The target was the Co-chaperone DjlA N-terminal domain-containing protein from Myxococcia.

Target sequence: MDVANKLAVCKVVAQAILSDAEITDEERAFLDKLMERYQLDPAQRREVLRRNVGDDPAELVRGIDDPGARETTLRELARAVATDGVLAAAEEQLLARVADALGIPREKVEDLIADAVLES

Starting binder sequence: SLEELIEIEAGIRMYTAQFDALAAEFEPLRAKIKAHAKGLGPVTPEDDASYDAMLQELAWLGAQIAKLKHRRAQ

The two are predicted to dock like this:
Amino acid sequence: MDVANKLAVCKVVAQAILSDAEITDEERAFLDKLMERYQLDPAQRREVLRRNVGDDPAELVRGIDDPGARETTLRELARAVATDGVLAAAEEQLLARVADALGIPREKVEDLIADAVLES
Amino acid sequence: SLEELIEIEAGIRMYTAQFDALAAEFEPLRAKIKAHAKGLGPVTPEDDASYDAMLQELAWLGAQIAKLKHRRAQ
């Protein structure tokens, strides 16, 4: 997966975690591990952590064309949502919007959430 | 303190036991719902409600375990 796709994944995950709600230590650790796994340098990590309240989550992922990268994006987002321990309607709606933008069927979203919860 | 670490380990054991027991109950229900999606057998509204409730409880238990493991690592 190229750097542009890695940044897009991390940015959409950051949007889910760094909303107006107070970020937990567990959510921040999840994002830090993701950025470390993608070997992002300090400038790239700063870009991910920069909050852009005007950014549409669907637009953050629209440039991802590779089917494997699209599935990885949605899977990482589901894992980030599961880290919170609260499966709120707003988070499910965010996952559904991203899935639509990635061309992934909505029924697969529920299965990805279950996978993420069970592997926690 | 030593007392705090003992309480953390006990919490991890307790929540993990609850998670594992609930996951074992959840797995057959998940399999039933997946089989129904393929045209193999019925699913009731009660099954759907149980699925949602169990998944939310599993997510909560997983988060409690993660919080305690994070505290332990500090």

All structures and binding effects described here were computed, and none was measured.

The first trial put tyrosine in place of both Arg30 and Ala63 of the binder, and predicted affinity fell steeply relative to the starting design, our initial reference. Arg30, on the first helix, had formed salt bridges with the target's Asp111 and Asp115, hydrogen-bonded to the Asp111 backbone and rested against Ala114. Ala63, on the second helix, had only grazed target residues Thr83 to Gly85. The variant had no reliable bound pose. Losing a positive charge beside the aspartates was a plausible cause, though the added bulk at position 63 could also have hurt.

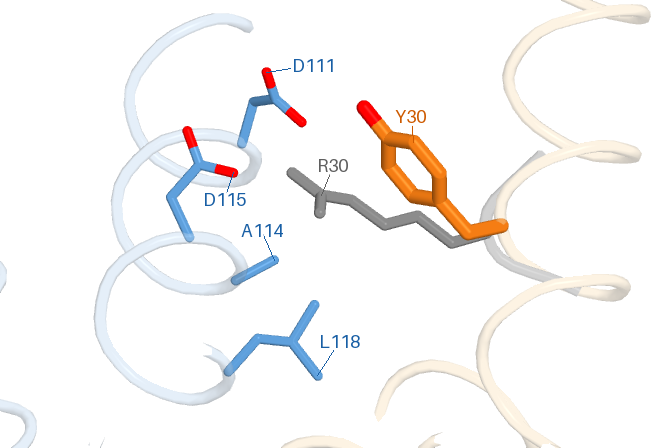
Tyrosine in place of Arg30 near target Asp111, Ala114 and Asp115, overlaid on the reference pose, with the old side chain gray, the new one orange and target residues blue. Only one of the repeated predictions is pictured each time, with dashes for its possible hydrogen bonds; the description keeps to bonds found in a majority of the models.

The next variant, with phenylalanine in place of Tyr51, was predicted to lose much of its affinity. This second-helix tyrosine had made only glancing contact with the target's Glu110 and Ala114, yet removing its hydroxyl left the binder without a dependable placement. A polar tip may have suited the neighboring glutamate, but such light contact did not account for so large a loss.

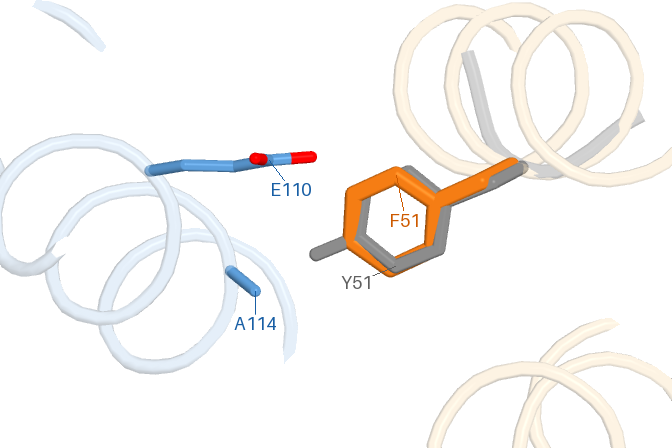
Phenylalanine in place of Tyr51, overlaid on the reference pose beside target Glu110 and Ala114.

With phenylalanine in place of Glu27 and tyrosine in place of Arg30, the binder's computed affinity dropped sharply. Glu27, on the first helix, had merely brushed the target's Leu118, whereas replacing Arg30 again removed the charge that paired with the aspartates. No convincing complex emerged, and the trial could not apportion the damage.

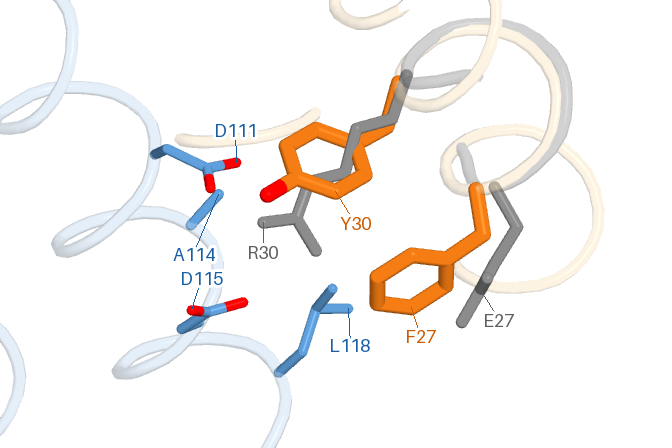
Phenylalanine in place of Glu27 and tyrosine in place of Arg30, overlaid on the reference pose near target Asp111, Asp115 and Leu118.

The consequence of phenylalanine in place of Glu27 alone was greatly weakened binding in the model. An aromatic ring might have been a reasonable partner for the target's Leu118, but the binder found no settled position. This mutation was therefore enough to do serious harm with Arg30 intact, for reasons the glutamate's marginal contact left unclear.

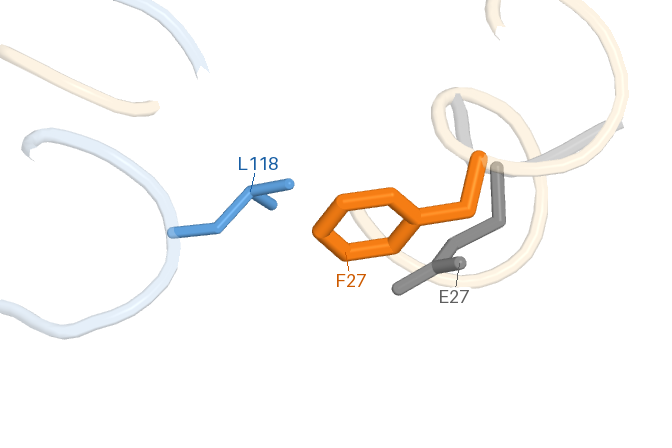
Phenylalanine in place of Glu27, overlaid on the reference pose next to target Leu118.

Asparagine in place of Lys67 rendered the binder far less sticky in the prediction. The lysine, late in the second helix, had just reached the target's Glu26, and the variant could not be placed with confidence. A long, positive side chain may have offered an attraction to that acidic residue that a short, neutral amide could not.

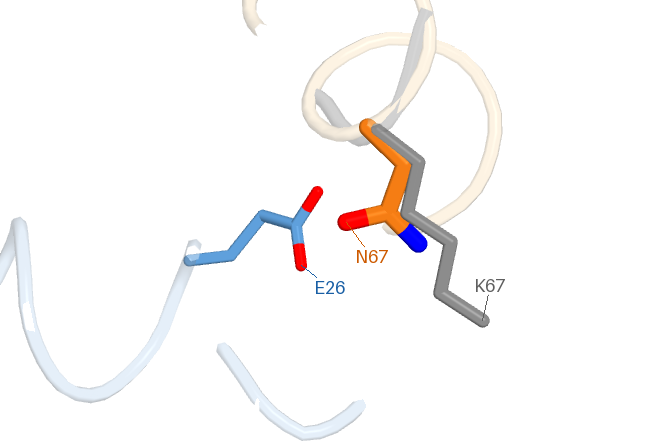
Asparagine in place of Lys67, overlaid on the reference pose near target Glu26.

When glutamine was put in place of Ala59 and arginine in place of Lys67, modelled affinity plunged. Ala59, on the second helix, had nestled against the target's Gly85, Leu87 and Val117, and no trustworthy pose survived the change. Since arginine preserved the charge near target Glu26, I suspected that glutamine was too large and polar for the alanine's niche, although it was not tested alone.

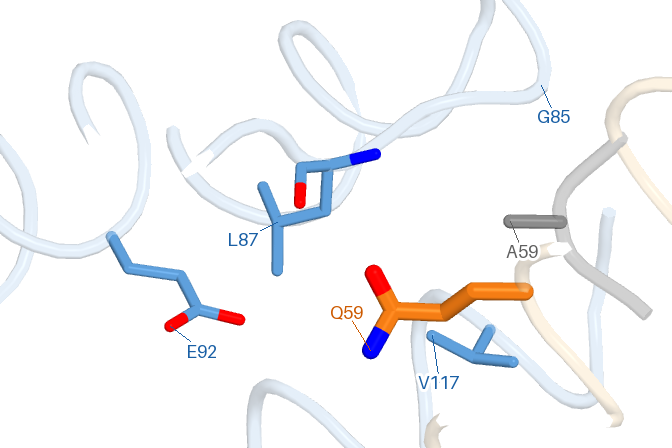
Glutamine in place of Ala59, with target Gly85, Leu87, Glu92 and Val117.

The variant with methionine in place of Leu55 was expected to bind far more weakly. From the second helix, Leu55 had sat against a hydrophobic patch formed by the target's Leu87, Ala114 and Val117. Methionine is also hydrophobic, but it is unbranched and more flexible, and it gave no well-defined complex. The patch seemed to require leucine's shape as well as its greasiness.

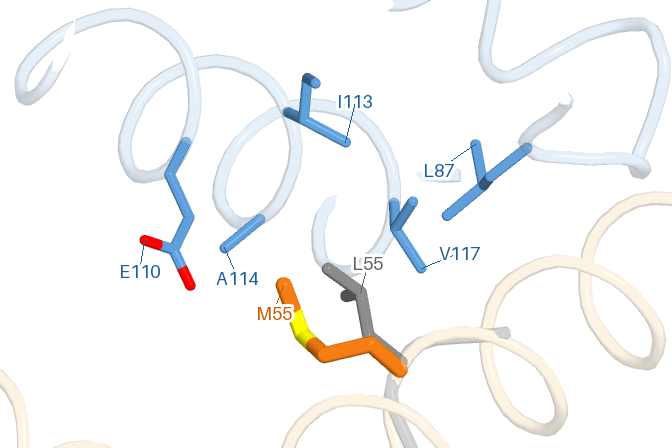
Methionine in place of Leu55, overlaid on the reference pose among target Leu87, Ala114 and Val117.

With glutamate in place of Leu55 and phenylalanine in place of Trp60, predicted affinity fell a long way. Trp60 had only skimmed the target's Gly85, while glutamate brought a charge to the leucine's nonpolar patch on an already acidic surface. The binding mode became uncertain. Position 55 was the likelier culprit, given its sensitivity to methionine.

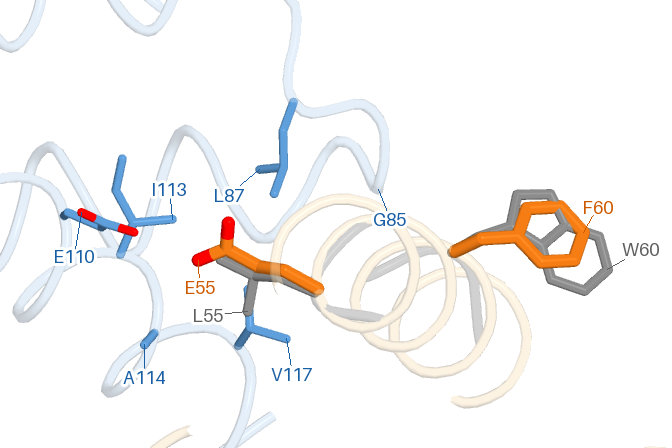
Glutamate in place of Leu55 and phenylalanine in place of Trp60, overlaid on the reference pose near target Gly85, Leu87, Ala114 and Val117.

The consequence of glutamate in place of Pro42 was stronger predicted binding, and this variant became the reference. Position 42 lay in the loop between the binder's helices, and neither residue made lasting contact with the target. Releasing the proline's backbone constraint might have helped the helices settle, but the contacts offered no explanation.

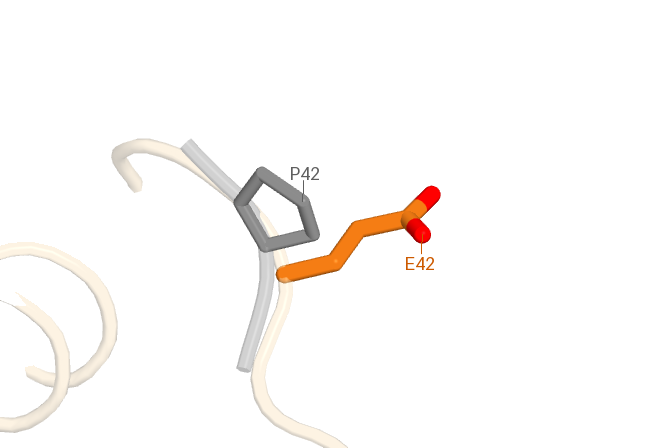
Glutamate in place of Pro42, with no target residue close enough to be drawn.

Lysine in place of Ala37, together with valine in place of His70, made the binder stickier in the model. Ala37 had had no stable partner, whereas lysine reached from the first helix to form a salt bridge with the target's Glu110. Near the end of the second helix, a faint contact between His70 and target Asp25 gave way to valine lying against target Glu26. Either could have helped, and both joined Glu42 in the new reference.

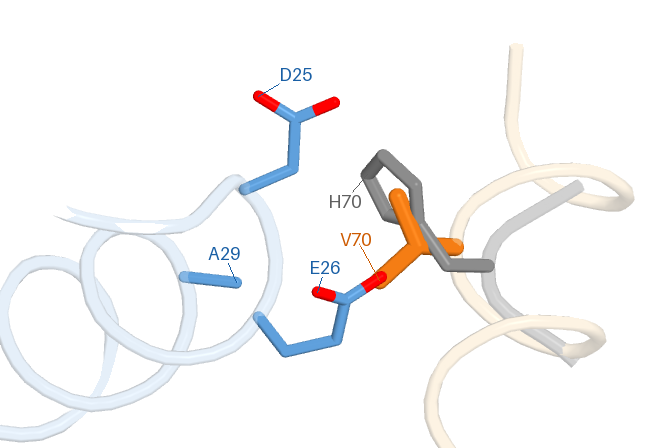
Valine in place of His70, beside target Asp25, Glu26 and Ala29.

When lysine was put in place of Arg30 and leucine in place of Lys34, computed affinity dropped severely. Lys34 had formed its own salt bridge to the target's Asp111, which leucine could not do. Lysine at position 30 kept the charge but lacked arginine's broad guanidinium group, which can engage several oxygens at once. No credible pose remained, probably because the grip on the aspartates was compromised by one or both mutations.

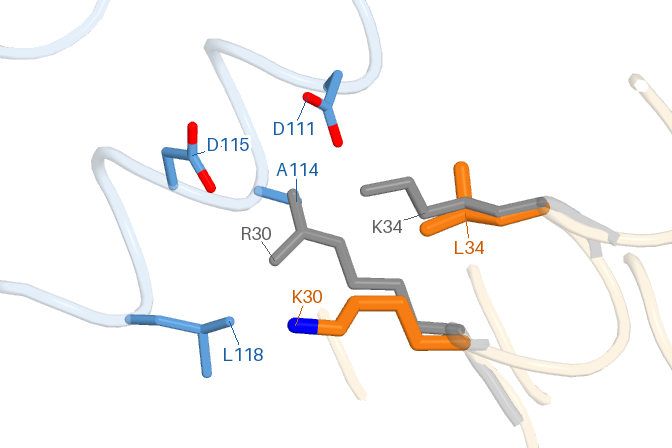
Lysine in place of Arg30 and leucine in place of Lys34, overlaid on the reference pose near target Asp111 and Asp115.

The variant with valine in place of Tyr51 and leucine in place of Gln56 was predicted to suffer a large loss of affinity. In the current reference, Tyr51 leaned on the target's Glu110, and Gln56 both lay against target Leu87 and hydrogen-bonded to its backbone. Valine lacked the tyrosine's reach and hydroxyl, and a leucine side chain could not make that hydrogen bond. The complex was poorly defined, and either loss might have been responsible.

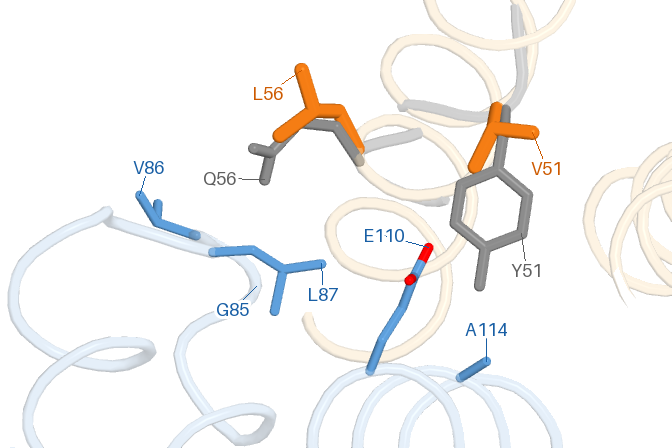
Valine in place of Tyr51 and leucine in place of Gln56, overlaid on the reference pose near target Leu87, Glu110 and Ala114.

With arginine in place of Lys67 and histidine in place of Val70, predicted affinity stayed about where it was, and the reference was kept. Arginine retained the lysine's packing against the target's Glu26 and added a hydrogen bond to the backbone of target Asp84. Histidine gave up the valine's contact with Glu26 and only brushed Asp25. The mutations may each have been neutral or may have offset one another, but position 67 could evidently accommodate another long, positive residue.

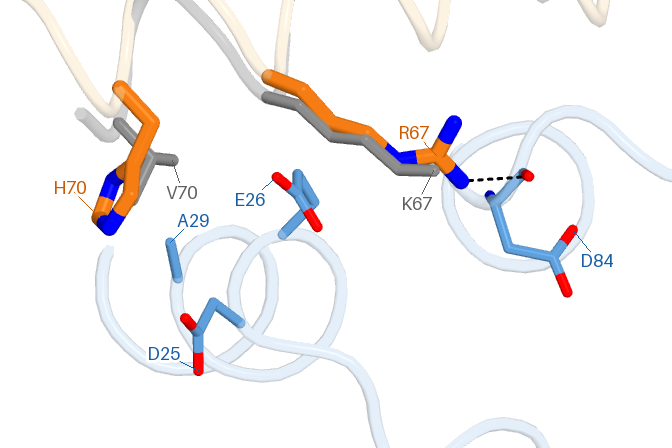
Arginine in place of Lys67 and histidine in place of Val70, with target Asp25, Glu26 and Asp84.

The consequence of arginine in place of Phe26 was a drastic weakening of modelled binding. The binder's Phe26, on the first helix, had covered the target's Leu118, and with arginine there the pose was no longer reliable. Even on this acidic target, a positive charge was apparently a poor substitute for a ring facing a hydrophobic residue.

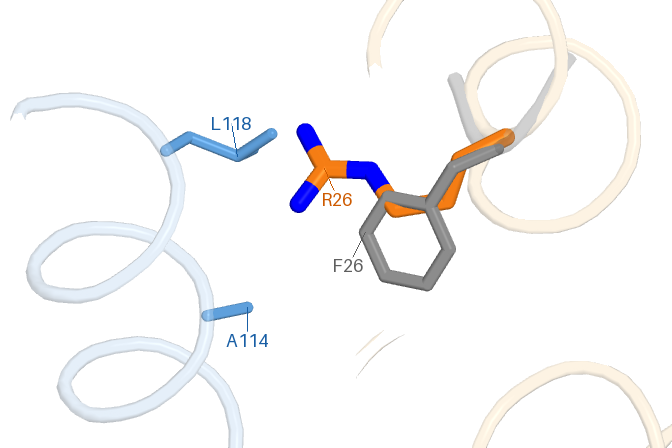
Arginine in place of Phe26, overlaid on the reference pose near target Ala114 and Leu118.

Serine in place of Arg30, with arginine in place of Lys67, left the binder much less sticky by prediction. Serine made no persistent contact, so the old interactions with the target's Asp111, Ala114 and Asp115 disappeared, and the binder's Lys34 also lost its salt bridge to Asp111. Arg67 still lay against target Glu26. Since that arginine had been tolerated in an earlier pairing, the evidence pointed to Arg30, which may also have helped hold Lys34 within reach of its partner.

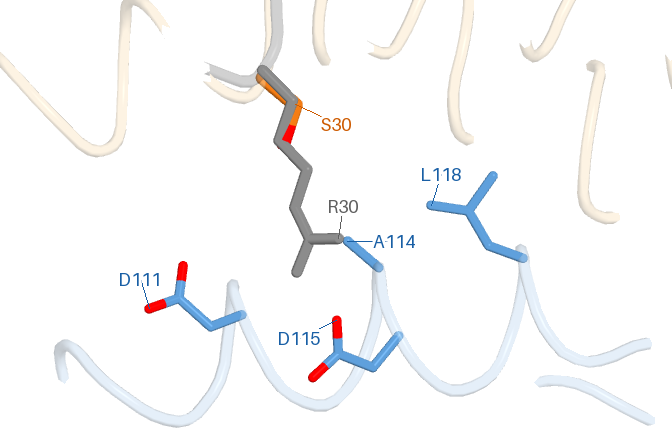
Serine in place of Arg30, with target Asp111, Ala114, Asp115 and Leu118.

When histidine was put in place of Trp60 and serine in place of Gly62, computed affinity was essentially preserved. Histidine grazed the target's Gly85 much as tryptophan had. Serine turned a slight contact with target Ser120 into a hydrogen bond, and the binder's Gln56 gained one to the Gly85 backbone. These bonds brought no clear net benefit, perhaps because exposed polar groups are already well satisfied by water, and neither mutation was kept.

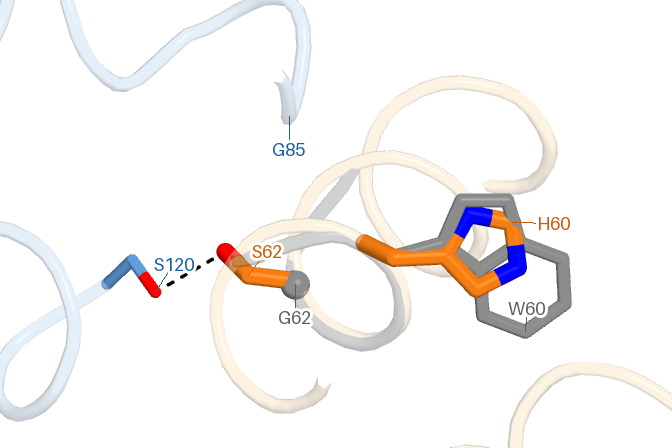
Histidine in place of Trp60 and serine in place of Gly62, near target Gly85 and Ser120.

The variant with arginine in place of both Ala49 and Ile65 was predicted to gain affinity, and it became the reference. Neither of the original second-helix residues had engaged the target consistently, nor did Arg49. Arg65, however, reached the backbone of Ser120, the target's last residue, and formed a hydrogen bond. That was the visible gain, though extra positive charge from either arginine might also have suited the acidic surface.

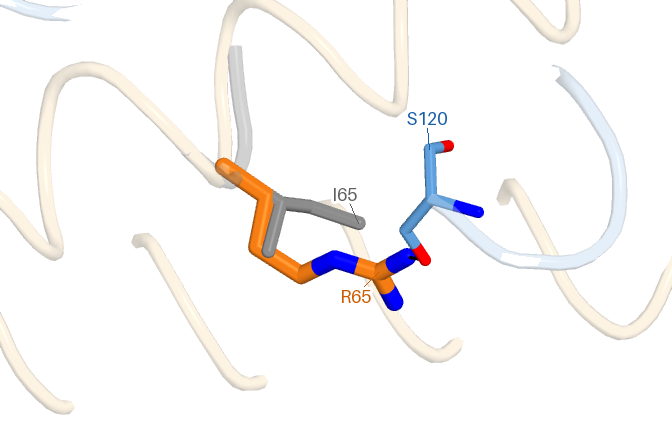
Arginine in place of Ile65, beside target Ser120.

With isoleucine in place of Leu58 and threonine in place of Arg65, modelled affinity fell, and the reference stood. Isoleucine sat more closely against the target's Val117 and Leu118 than leucine had, but the short threonine lost the hydrogen bond to target Ser120. This was consistent with a useful role for Arg65, although isoleucine, which is less comfortable in a helix than leucine, could have carried its own cost.

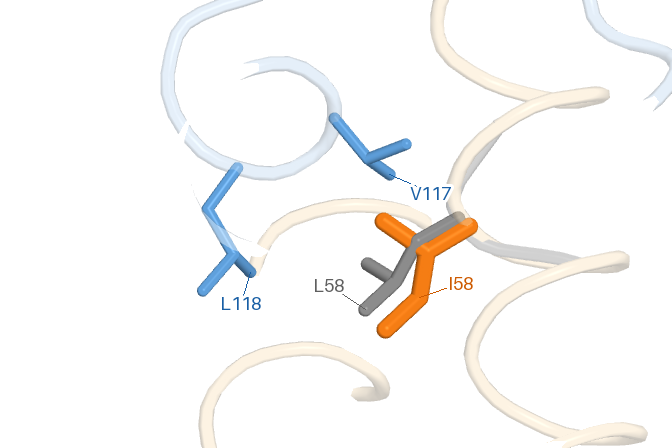
Isoleucine in place of Leu58, against target Val117 and Leu118.

The consequence of leucine in place of Glu7 was weaker predicted binding, so it was not adopted. Neither side chain at this early position in the first helix made sustained contact with the target. An effect on the binder's own fold was possible, but the interface did not reveal the cause.

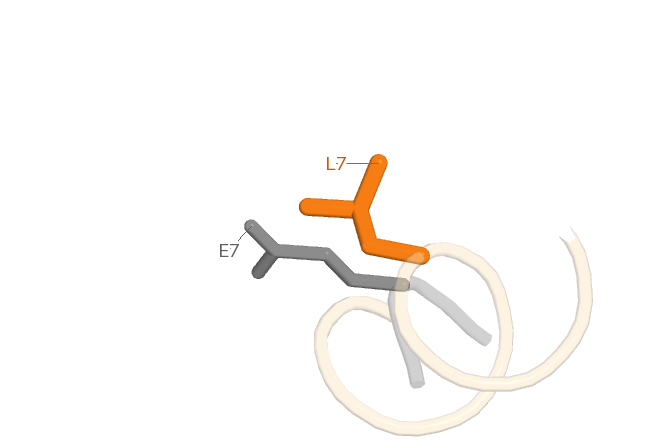
Leucine in place of Glu7, with no target residue near enough to be drawn.

The best design overall carried Lys37, Glu42, Arg49, Arg65 and Val70. It had a confidently modelled interface and was predicted to bind far better than the starting design.

Final binder sequence: SLEELIEIEAGIRMYTAQFDALAAEFEPLRAKIKAHKKGLGEVTPEDDRSYDAMLQELAWLGAQRAKLKVRRAQ

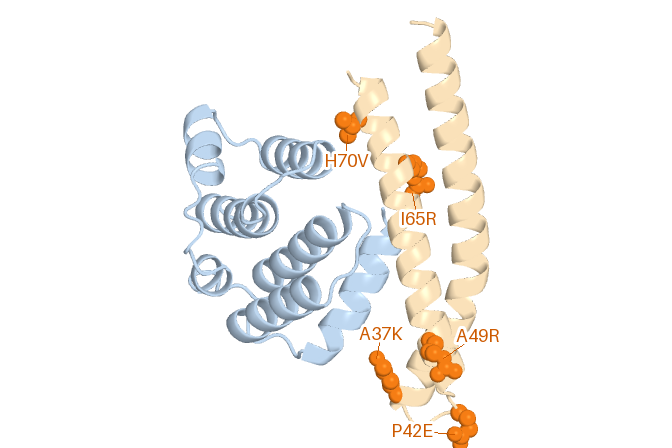
The final complex, with the target pale blue, the binder pale orange and the side chains that differ from the start as orange spheres.

Taken together, the predictions favored a closely fitted hydrophobic center flanked by long, positive side chains. At the center, the binder's Phe19 and Phe26 covered target Leu118, Leu55 fitted against target Leu87, Ala114 and Val117, and a small Ala59 sat by target Gly85, with Gln56 hydrogen-bonding to the Leu87 backbone. Around it, they favored Arg30 facing target Asp111 and Asp115, Lys34 facing Asp111, Lys37 facing Glu110, lysine or arginine at position 67 near target Glu26, and Arg65 reaching Ser120. Much of this rested on paired mutations, and Phe19 was never varied.

The predictions argued against putting charge into the hydrophobic center, reshaping Leu55, enlarging Ala59 or stripping positive residues from the target's acidic patches. They also favored keeping the binder's Glu27 and Tyr51 despite their modest contacts, and glutamate at positions 7 and 42, away from the interface. Added hydrogen bonds or closer packing did not by themselves guarantee a predicted gain, and every improvement left the original central contacts and salt bridges in place.